User: The target is a CSD domain-containing protein, and the binder is a nanobody. Cold shock domains typically bind single-stranded nucleic acids. The chemical problem here is a face that mixes exposed aromatic rings with lysines and arginines, so a binder has to cover greasy surface and also answer positive charge. Here are the sequences, each numbered straight along its chain, not by an antibody scheme.

Target: MATVKGTVKWFNSRKGFGFINSEEGTDIFVHYTALSGRDDEYKTLNENDKVEFEIVEGQKGPQASNVVVTEKAPPNPYNSGGKRDFRF
Starting nanobody: QVQLVESGGGLVQAGGSLRLSCAASGRGFFIVEDGWFRQAPGKEREFVAVVTWGGRFIDYAHSVKGRFTISRDNAKNTVYLQMNSLKPEDTAVYYCAVEVVTNRGGTYAYWGQGTQVTVSS

Computed backbone of the complex, before any changes:
């Protein structure tokens, strides 16, 4: 199986992207469109969530696909996912 | 490296319309956010509009809301600014900006060289 395990390093819920630290030792880009679940739900990840996913290679580089949260991080209102800095 | 090509500026009469385009090219990056900014002579650069990749979040400056529309064509890697009901105070150099991430990590902002929009009364 091409499934990889990892831990969410960070995720910006508003912008809809972040990085997963894979157990294979690399950081993998994840966009919210790669998260499993219903299309009508607001898909997000939280820092320290445990996930399983597949790595897809392309011209943009590797990215996560079919991401499933296998263990949610403990509740922490401070970690809402909107705290990454931005260039604008 | 990200390369941006802006187009669509020009001279238009008040009440008219223009459509600006900003095409991004290059390899090894993911665009996560696109924006438009503008700068009139003697003024600071100001925010006009922003869209996240995938459309999760869209926002506009109050002065352009209802008249301008930002959109994105993912297949062409191009962001657009449709400007309707143009006013003389919309006269400015318009800049596109993109926020990208690479497969090596890190986020970077890239800016276009700008395109002039002039609205005559």
């Amino acid at each position: 199986m091409a499934t990889v395990k990892g831990t969410v390093k960070w995720f910006n819920s508003r912008k809809g992207f972040g990085f997963i630290n894979s157990e294979e030792g690399t950081d993998i880009f994840v966009h919210y469109t790669a998260l499993s679940g219903r299309d009508d739900e607001y898909k997000t990840l939280n820092e320290n969530d445990k996930v399983e996913f597949e790595i897809v290679e392309g011209q943009k580089g590797p990215q996560a696909s079919n991401v499933v949260v296998t263990e949610k991080a403990p509740p922490n209102p401070y970690n809402s996912g909107g705290k990454r800095d931005f260039r604008f | 490296q990200v390369q941006l090509v802006e187009s669509g500026g020009g001279l238009v009469q008040a009440g008219g319309s223009l459509r600006l385009s900003c095409a991004a090219s290059g390899r090894g990056f993911f665009i996560v956010e696109d924006g438009w900014f503008r700068q009139a002579p003697g003024k600071e650069r100001e925010f006009v509009a922003v869209v996240t990749w995938g459309g999760r979040f869209i926002d506009y400056a109050h002065s352009v809301k209802g008249r301008f529309t930002i959109s994105r064509d993912n297949a062409k890697n191009t962001v657009y600014l449709q400007m309707n009901s143009l006013k003389p105070e919309d006269t400015a150099v318009y800049y596109c900006a993109v926020e990208v991430v690479t497969n090596r990590g890190g986020t970077y902002a890239y800016w276009g060289q700008g395109t002039q929009v002039t609205v005559s009364s």

How does the starting design meet that face?

Model: Its three loops share the work. In CDR1, F30 lies against the target's F29, K60, G61 and Q63, V32 covers F17 and F29, and E33 forms a salt bridge with K15. In CDR2, the R56 side chain hydrogen-bonds to the backbone of S13 and K43. In CDR3, E99 also pairs with K15, while V101 covers F17, F19 and F29. All structures and outcomes here are computed by a prediction model, not measured, and real binding may differ.

User: The first trial makes N103A and T107F, both in CDR3. What did the old residues touch, and what happens?

Model: N103 sits against the target's P62, and T107 against F17. With both changes, predicted binding is improved, so they are carried forward. A103 keeps P62, while F107 reaches W10, F17, R84 and F86, and the binder's E99 now also touches F86. The likely reason is that a large aromatic ring covers more of this greasy patch than threonine can, though the two changes aren't separated.

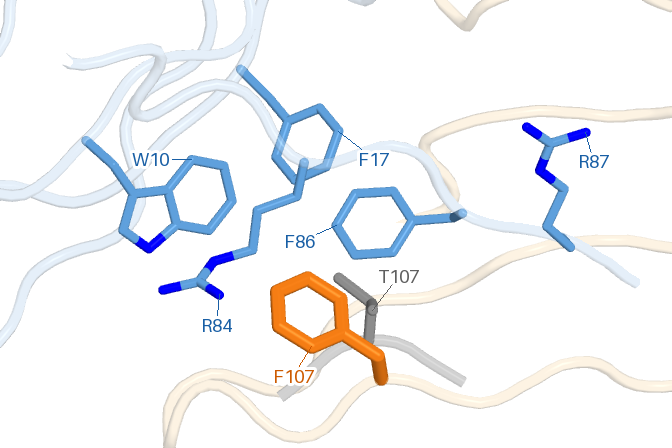
Close-up of T107F, with the old side chain in gray, the new one in orange and the target's W10, F17, R84, F86 and R87 in blue. Each close-up shows one of several predicted models, with close polar atoms joined by dashes; the discussion ignores those that don't recur across predictions.

User: Next come F30W in CDR1, W53L in CDR2 and G106R in CDR3.

Model: F30 covers the target's F29, K60, G61 and Q63. W53 packs against H31 and hydrogen-bonds to it through its own backbone, and G106 has no steady contact. The trio outperforms the running best in silico and replaces it. W30 keeps F30's contacts and adds P62 and a hydrogen bond to Q63; L53 keeps both links to H31; R106 still touches nothing steadily. Tryptophan's larger, partly polar ring may suit this mixed patch, but no single change can claim the gain.

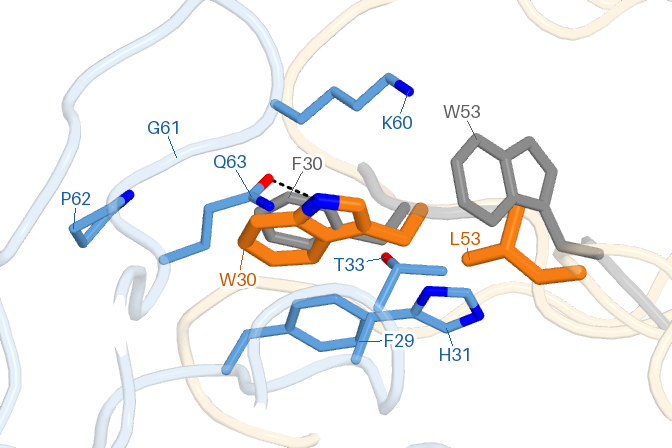
Close-up of F30W and W53L, with the target's F29, H31, T33, K60, G61, P62 and Q63.

User: Now CDR2 alone: L53N and G54S.

Model: L53 packs on the target's H31, and the backbones of L53 and G54 hydrogen-bond to H31 and Y32. This pair brings a large predicted loss, so the running best stands. The model finds no reliable placement for the variant, so new contacts can't be read. One plausible factor is that polar asparagine is a poorer match than leucine for packing on H31.

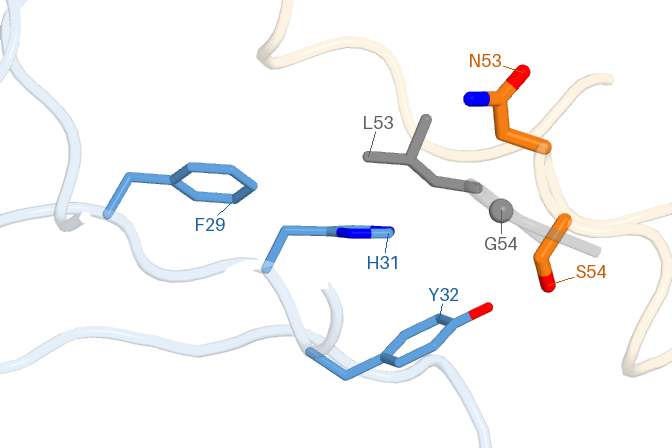
Close-up of L53N and G54S, with the target's F29, H31 and Y32.

User: And T52Y in CDR2 with V98L in CDR3?

Model: T52 rests on the target's K15, and V98 only grazes F86. Predicted binding is greatly reduced, and neither change is kept. The pose is again too uncertain to show what the new side chains do. Tyrosine is much bulkier than threonine, so crowding near K15 is a possible cause.

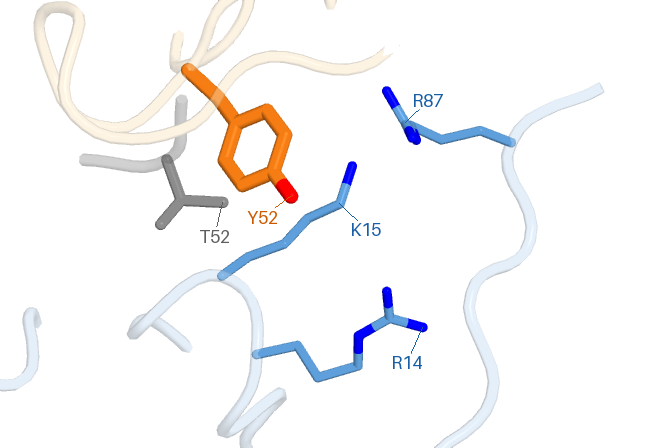
Close-up of T52Y, with the target's R14, K15 and R87.

User: The next trial pairs V32A in CDR1 with R56P in CDR2.

Model: V32 covers the target's F17. R56 hydrogen-bonds through its side chain to the backbone of S13 and K43, and packs on R14, G16, Y32 and Y42. The variant underperforms by a wide margin in silico and is dropped. No trustworthy pose emerges, but proline has no polar side chain with which to replace arginine's hydrogen bonds, which probably matters.

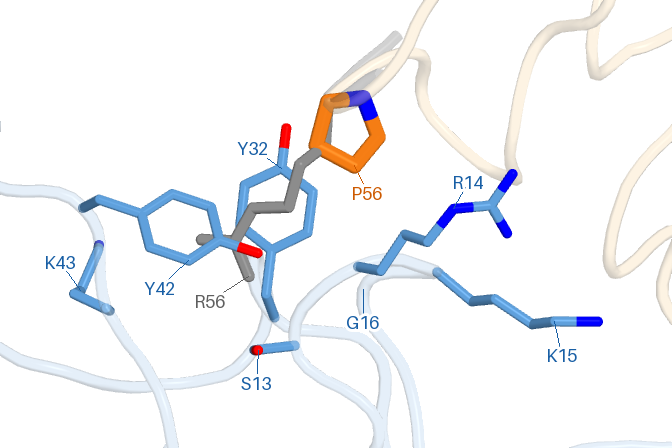
Close-up of R56P, with the target's S13, R14, K15, G16, Y32, Y42 and K43.

User: What about R56Y, together with V98L and E99V in CDR3?

Model: R56 has the contacts just described, V98 brushes F86, and E99 pairs with the target's K15 and packs on F86. The result is a large predicted loss, and the running best is unchanged. The model can't place this variant with confidence either. Valine carries no charge, so the E99–K15 salt bridge can't form, a likely contributor alongside the lost arginine.

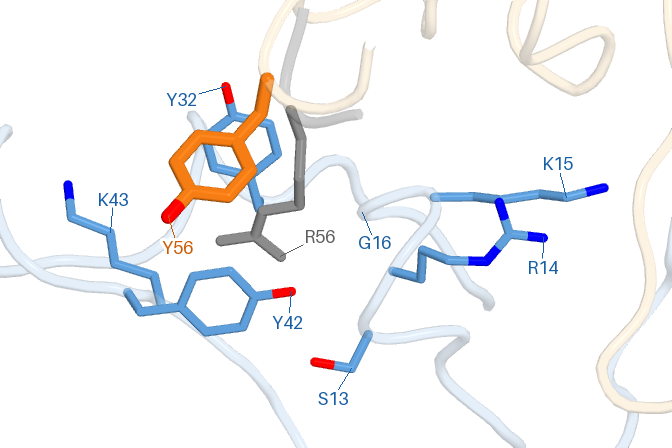
Close-up of R56Y, the variant laid onto the earlier design's pose, with the target's S13, R14, K15, G16, Y32, Y42 and K43.

User: Now two small enlargements in CDR3: A97V and V101L.

Model: A97 packs on the target's F88, and V101 on F17, F19 and F29. Predicted binding falls sharply, so both are set aside. Yet V97 keeps F88, L101 keeps all three rings and adds W10, and E33 now packs on K15. What disappears is the salt bridge between E99 and K15. The extra bulk may disturb that pairing, so more greasy contact need not mean a better design.

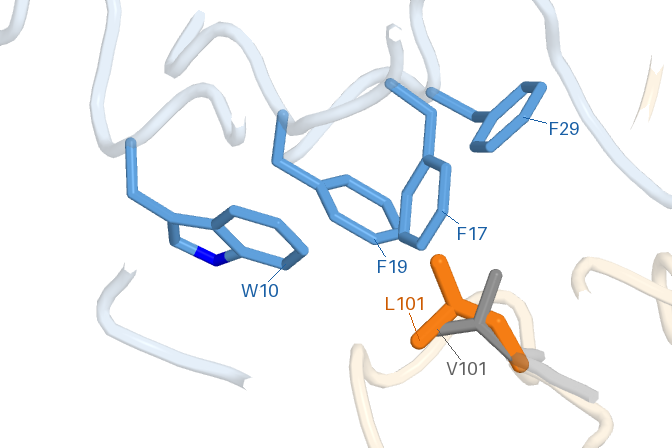
Close-up of V101L, with the target's W10, F17, F19 and F29.

User: The next changes are D34S in CDR1 and V100T in CDR3.

Model: Neither D34 nor V100 has a steady contact with the target. Even so, this pair gives a predicted gain and becomes the running best. S34 and T100 don't touch the target steadily either, and the only listed shift is that R56 no longer packs on G16. The contacts don't explain the improvement; an effect within the binder is possible, but nothing here shows it.

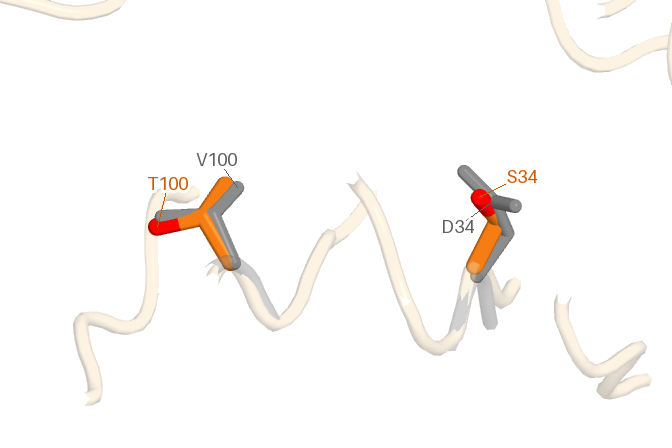
Close-up of D34S and V100T, with no target residue near enough to be drawn.

User: Then W30F in CDR1, with A103L and F107L in CDR3.

Model: W30 covers the target's F29, K60, G61, P62 and Q63 and hydrogen-bonds to Q63. A103 lightly touches F19, D27 and P62, and F107 packs on W10, F17 and F86. The trio does far worse in silico and isn't adopted. F30 loses G61, P62 and the hydrogen bond, and L107 keeps only F17. L103 does pack on G61 and P62, and the backbone of N74 gains a hydrogen bond to K60. Losing aromatic surface at 30 and 107 may outweigh those additions.

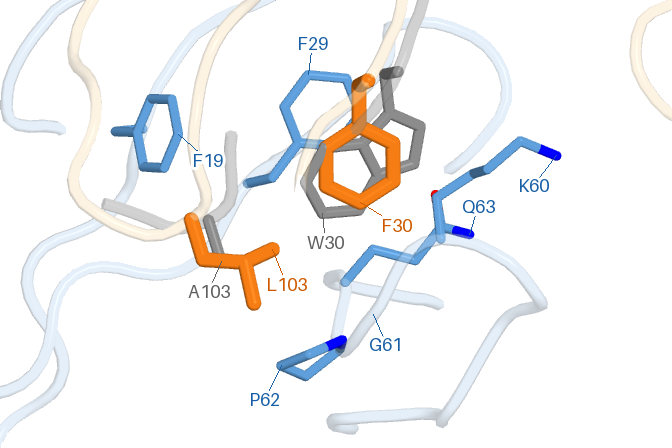
Close-up of W30F and A103L, with the target's F19, F29, K60, G61, P62 and Q63.

User: How about E33K in CDR1 with G54A in CDR2?

Model: E33 forms a salt bridge with the target's K15 and packs on F88, while G54's backbone hydrogen-bonds to Y32. The pair carries a large predicted loss and goes no further. Its pose is unreliable, but the charge argument is simple: lysine at 33 would put positive against positive at K15. The effect of G54A can't be separated.

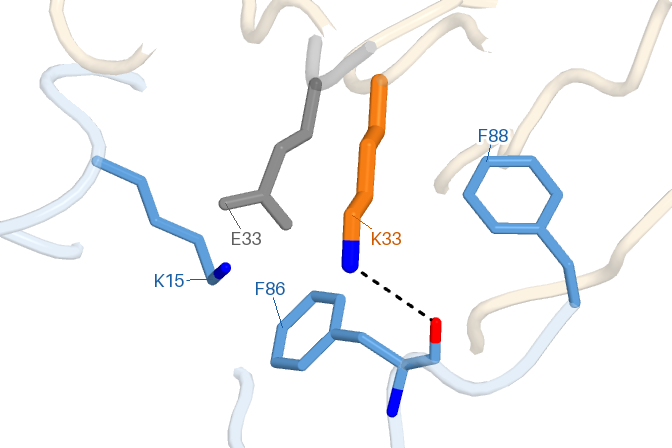
Close-up of E33K, with the target's K15, F86 and F88.

User: Next, R56W in CDR2 and Y108A in CDR3.

Model: R56 holds the backbone of S13 and K43 and packs on the target's R14, Y32 and Y42; Y108 barely meets F86. Predicted binding is much reduced, and the running best remains. W56 packs only on Y32, and A108 has no steady contact. G54 gains a backbone-to-backbone hydrogen bond with K15, but W30's bond to Q63 and L53's to H31 are gone. Tryptophan's bulk probably can't stand in for arginine's charge and hydrogen bonding.

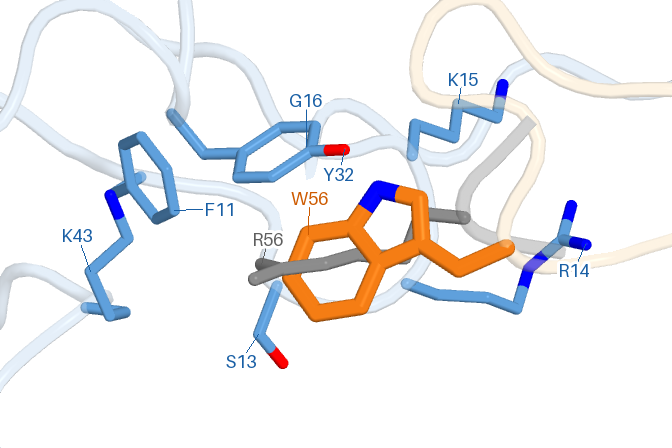
Close-up of R56W, with the target's F11, S13, R14, K15, G16, Y32 and K43.

User: Now W30F, L53Y and R106G together.

Model: W30 has its broad contact around the target's P62 and its bond to Q63, L53 packs on H31 and bonds to it through its backbone, and R106 touches nothing steadily. The variant falls well short of the running best in silico. F30 loses P62 and the Q63 bond. Y53 still packs on H31 and gains a hydrogen bond to K60, but its backbone bond to H31 is lost. A103 now packs on P62. The smaller, less polar ring at 30 is a plausible weakness, though three changes are mixed.

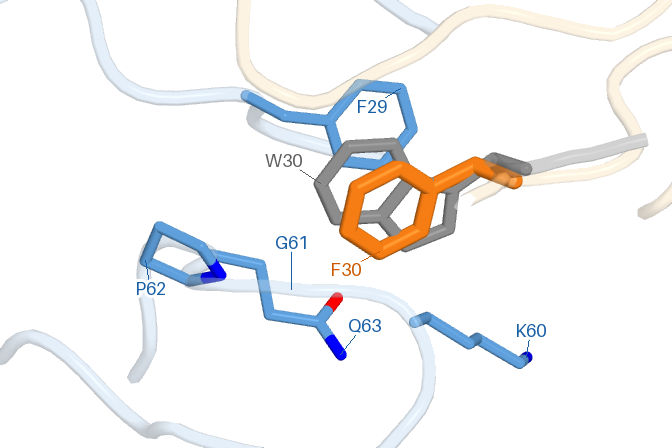
Close-up of W30F, with the target's F29, K60, G61, P62 and Q63.

User: And F29V in CDR1 with L53G in CDR2?

Model: The binder's F29 makes only slight contact with the target's K60, and L53 has its two links to H31. This combination suffers a large predicted loss and isn't kept. No dependable pose is available. Glycine has no side chain to pack on H31, which may be part of the cause.

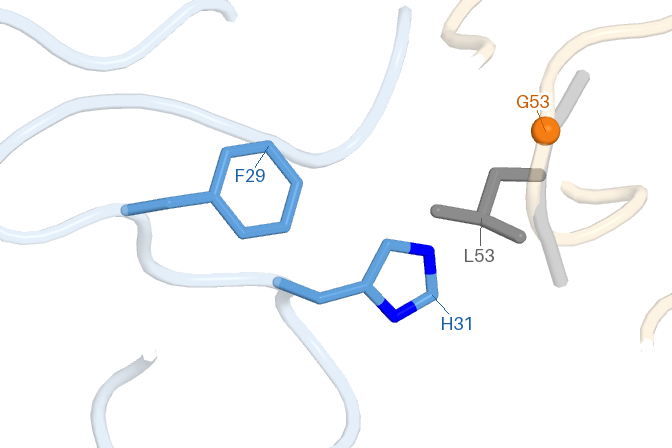
Close-up of L53G, with the target's F29 and H31.

User: The next trial has L53Y and G54N in CDR2, plus V98E in CDR3.

Model: L53 and G54 bond through their backbones to the target's H31 and Y32, L53 also packs on H31, and V98 grazes F88. Predicted binding drops steeply, so all three are discarded. Y53 and N54 still pack on H31 and Y32, but both backbone bonds vanish, and E98 merely grazes F88. W30 shifts onto H31, losing G61, P62 and its Q63 bond, while V32 gains K15. Larger side chains at 53 and 54 may be displacing the loop.

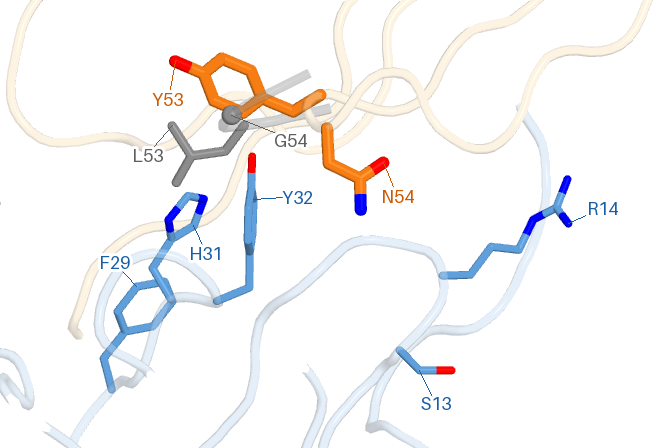
Close-up of L53Y and G54N, with the target's S13, R14, F29, H31 and Y32.

User: What of W30M in CDR1 and V98W in CDR3?

Model: W30 makes the broad contact already described, and V98 only brushes the target's F88. The pair underperforms badly in silico and is rejected. M30 keeps F29 and K60 but loses G61, P62 and all contact with Q63. W98 gains nothing firm, and V101 lets go of F17. Methionine lacks the aromatic ring that appears useful at 30.

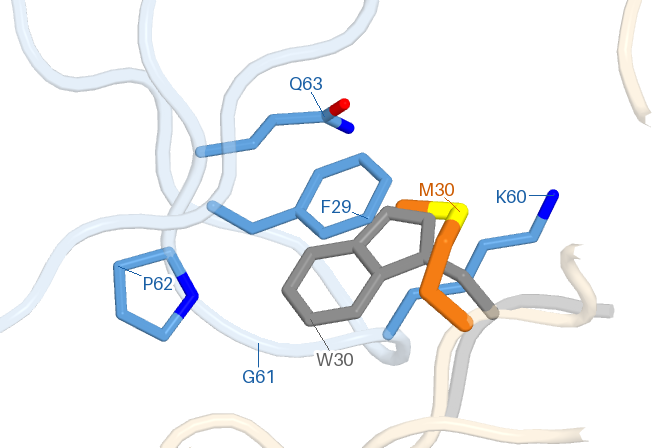
Close-up of W30M, with the target's F29, K60, G61, P62 and Q63.

User: Then G54T and R56L in CDR2, with T102I in CDR3?

Model: G54 holds the target's Y32 through its backbone, R56 has its hydrogen bonds and packing, and T102 barely reaches F19. The outcome is another large predicted loss, with nothing carried forward. The variant can't be placed reliably. Leucine is uncharged and can't make side-chain hydrogen bonds, a probable handicap at 56.

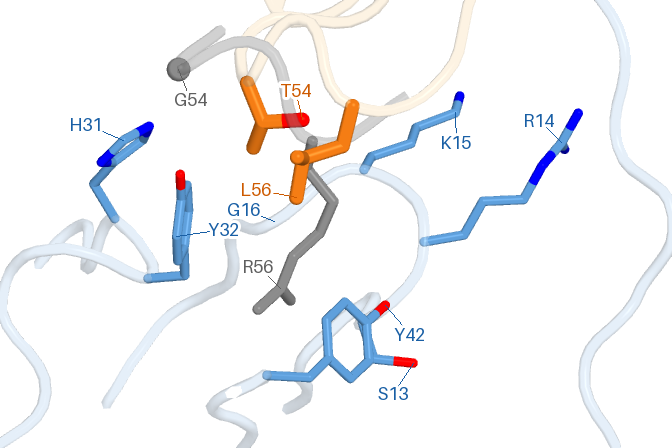
Close-up of R56L and G54T, with the target's S13, R14, K15, G16, H31, Y32 and Y42.

User: Now G54R and R56D, which move the arginine two places along CDR2.

Model: The old contacts are G54's backbone bond to the target's Y32 and R56's bonds to the backbone of S13 and K43, with packing on R14, Y32 and Y42. Predicted binding is far lower, and the running best holds. R54 takes over the S13 and K43 bonds, keeps the one to Y32, adds a backbone-to-backbone bond with K15, and packs on G16, Y32 and Y42. D56 barely meets Y42, and L53 loses its bond to H31. Recreating arginine's contacts from 54 isn't enough, and the contacts don't fully say why.

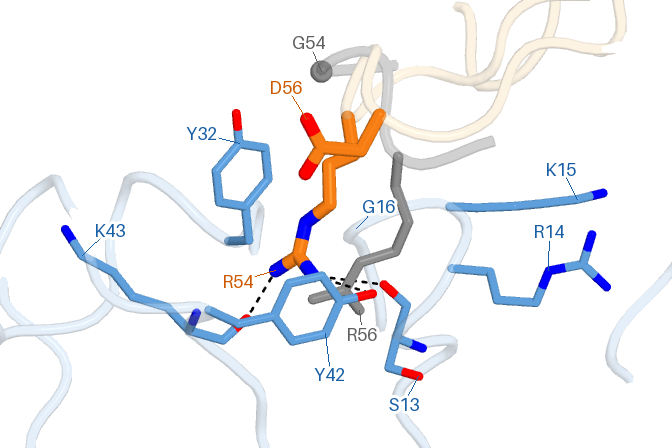
Close-up of G54R and R56D, the old binder laid onto the new pose, with the target's S13, R14, K15, G16, Y32, Y42 and K43.

User: Which design is the overall best, and what does it carry?

Model: It is the starting nanobody with F30W, D34S, W53L, V100T, N103A, G106R and T107F, and its predicted gain over the start is large.

Final design: QVQLVESGGGLVQAGGSLRLSCAASGRGFWIVESGWFRQAPGKEREFVAVVTLGGRFIDYAHSVKGRFTISRDNAKNTVYLQMNSLKPEDTAVYYCAVETVTARGRFYAYWGQGTQVTVSS

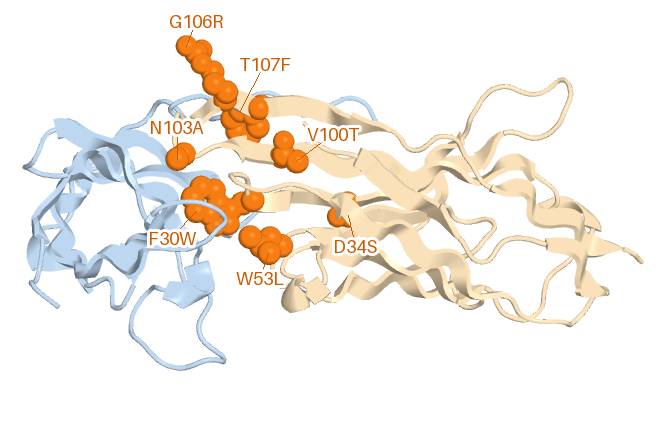
The whole final complex, with the target in pale blue, the binder in pale orange and the side chains that differ from the start as orange spheres.

User: So what does this target want from a binder?

Model: The predictions favor broad aromatic side chains at two places: W30 over the target's F29 and K60 to Q63, and F107 over W10, F17 and F86. Both phenylalanine and methionine at 30, and leucine at 107, appear only in losing combinations. Acids suit 33 and 99, where they face K15; avoid removing or reversing those charges. Valines at 32 and 101 cover the aromatic strands, and extra bulk at 101 comes with a loss.

In CDR2, keep arginine at 56: proline, tyrosine, tryptophan, leucine and aspartate all accompany large losses. Leucine at 53 and glycine at 54 also look best left alone, as does the small T52 beside K15. At 103, alanine fares better than leucine, though only in mixed trials. Most changes came in groups, so these are leanings, not isolated effects, and the gain with D34S and V100T is a reminder that contacts don't explain everything.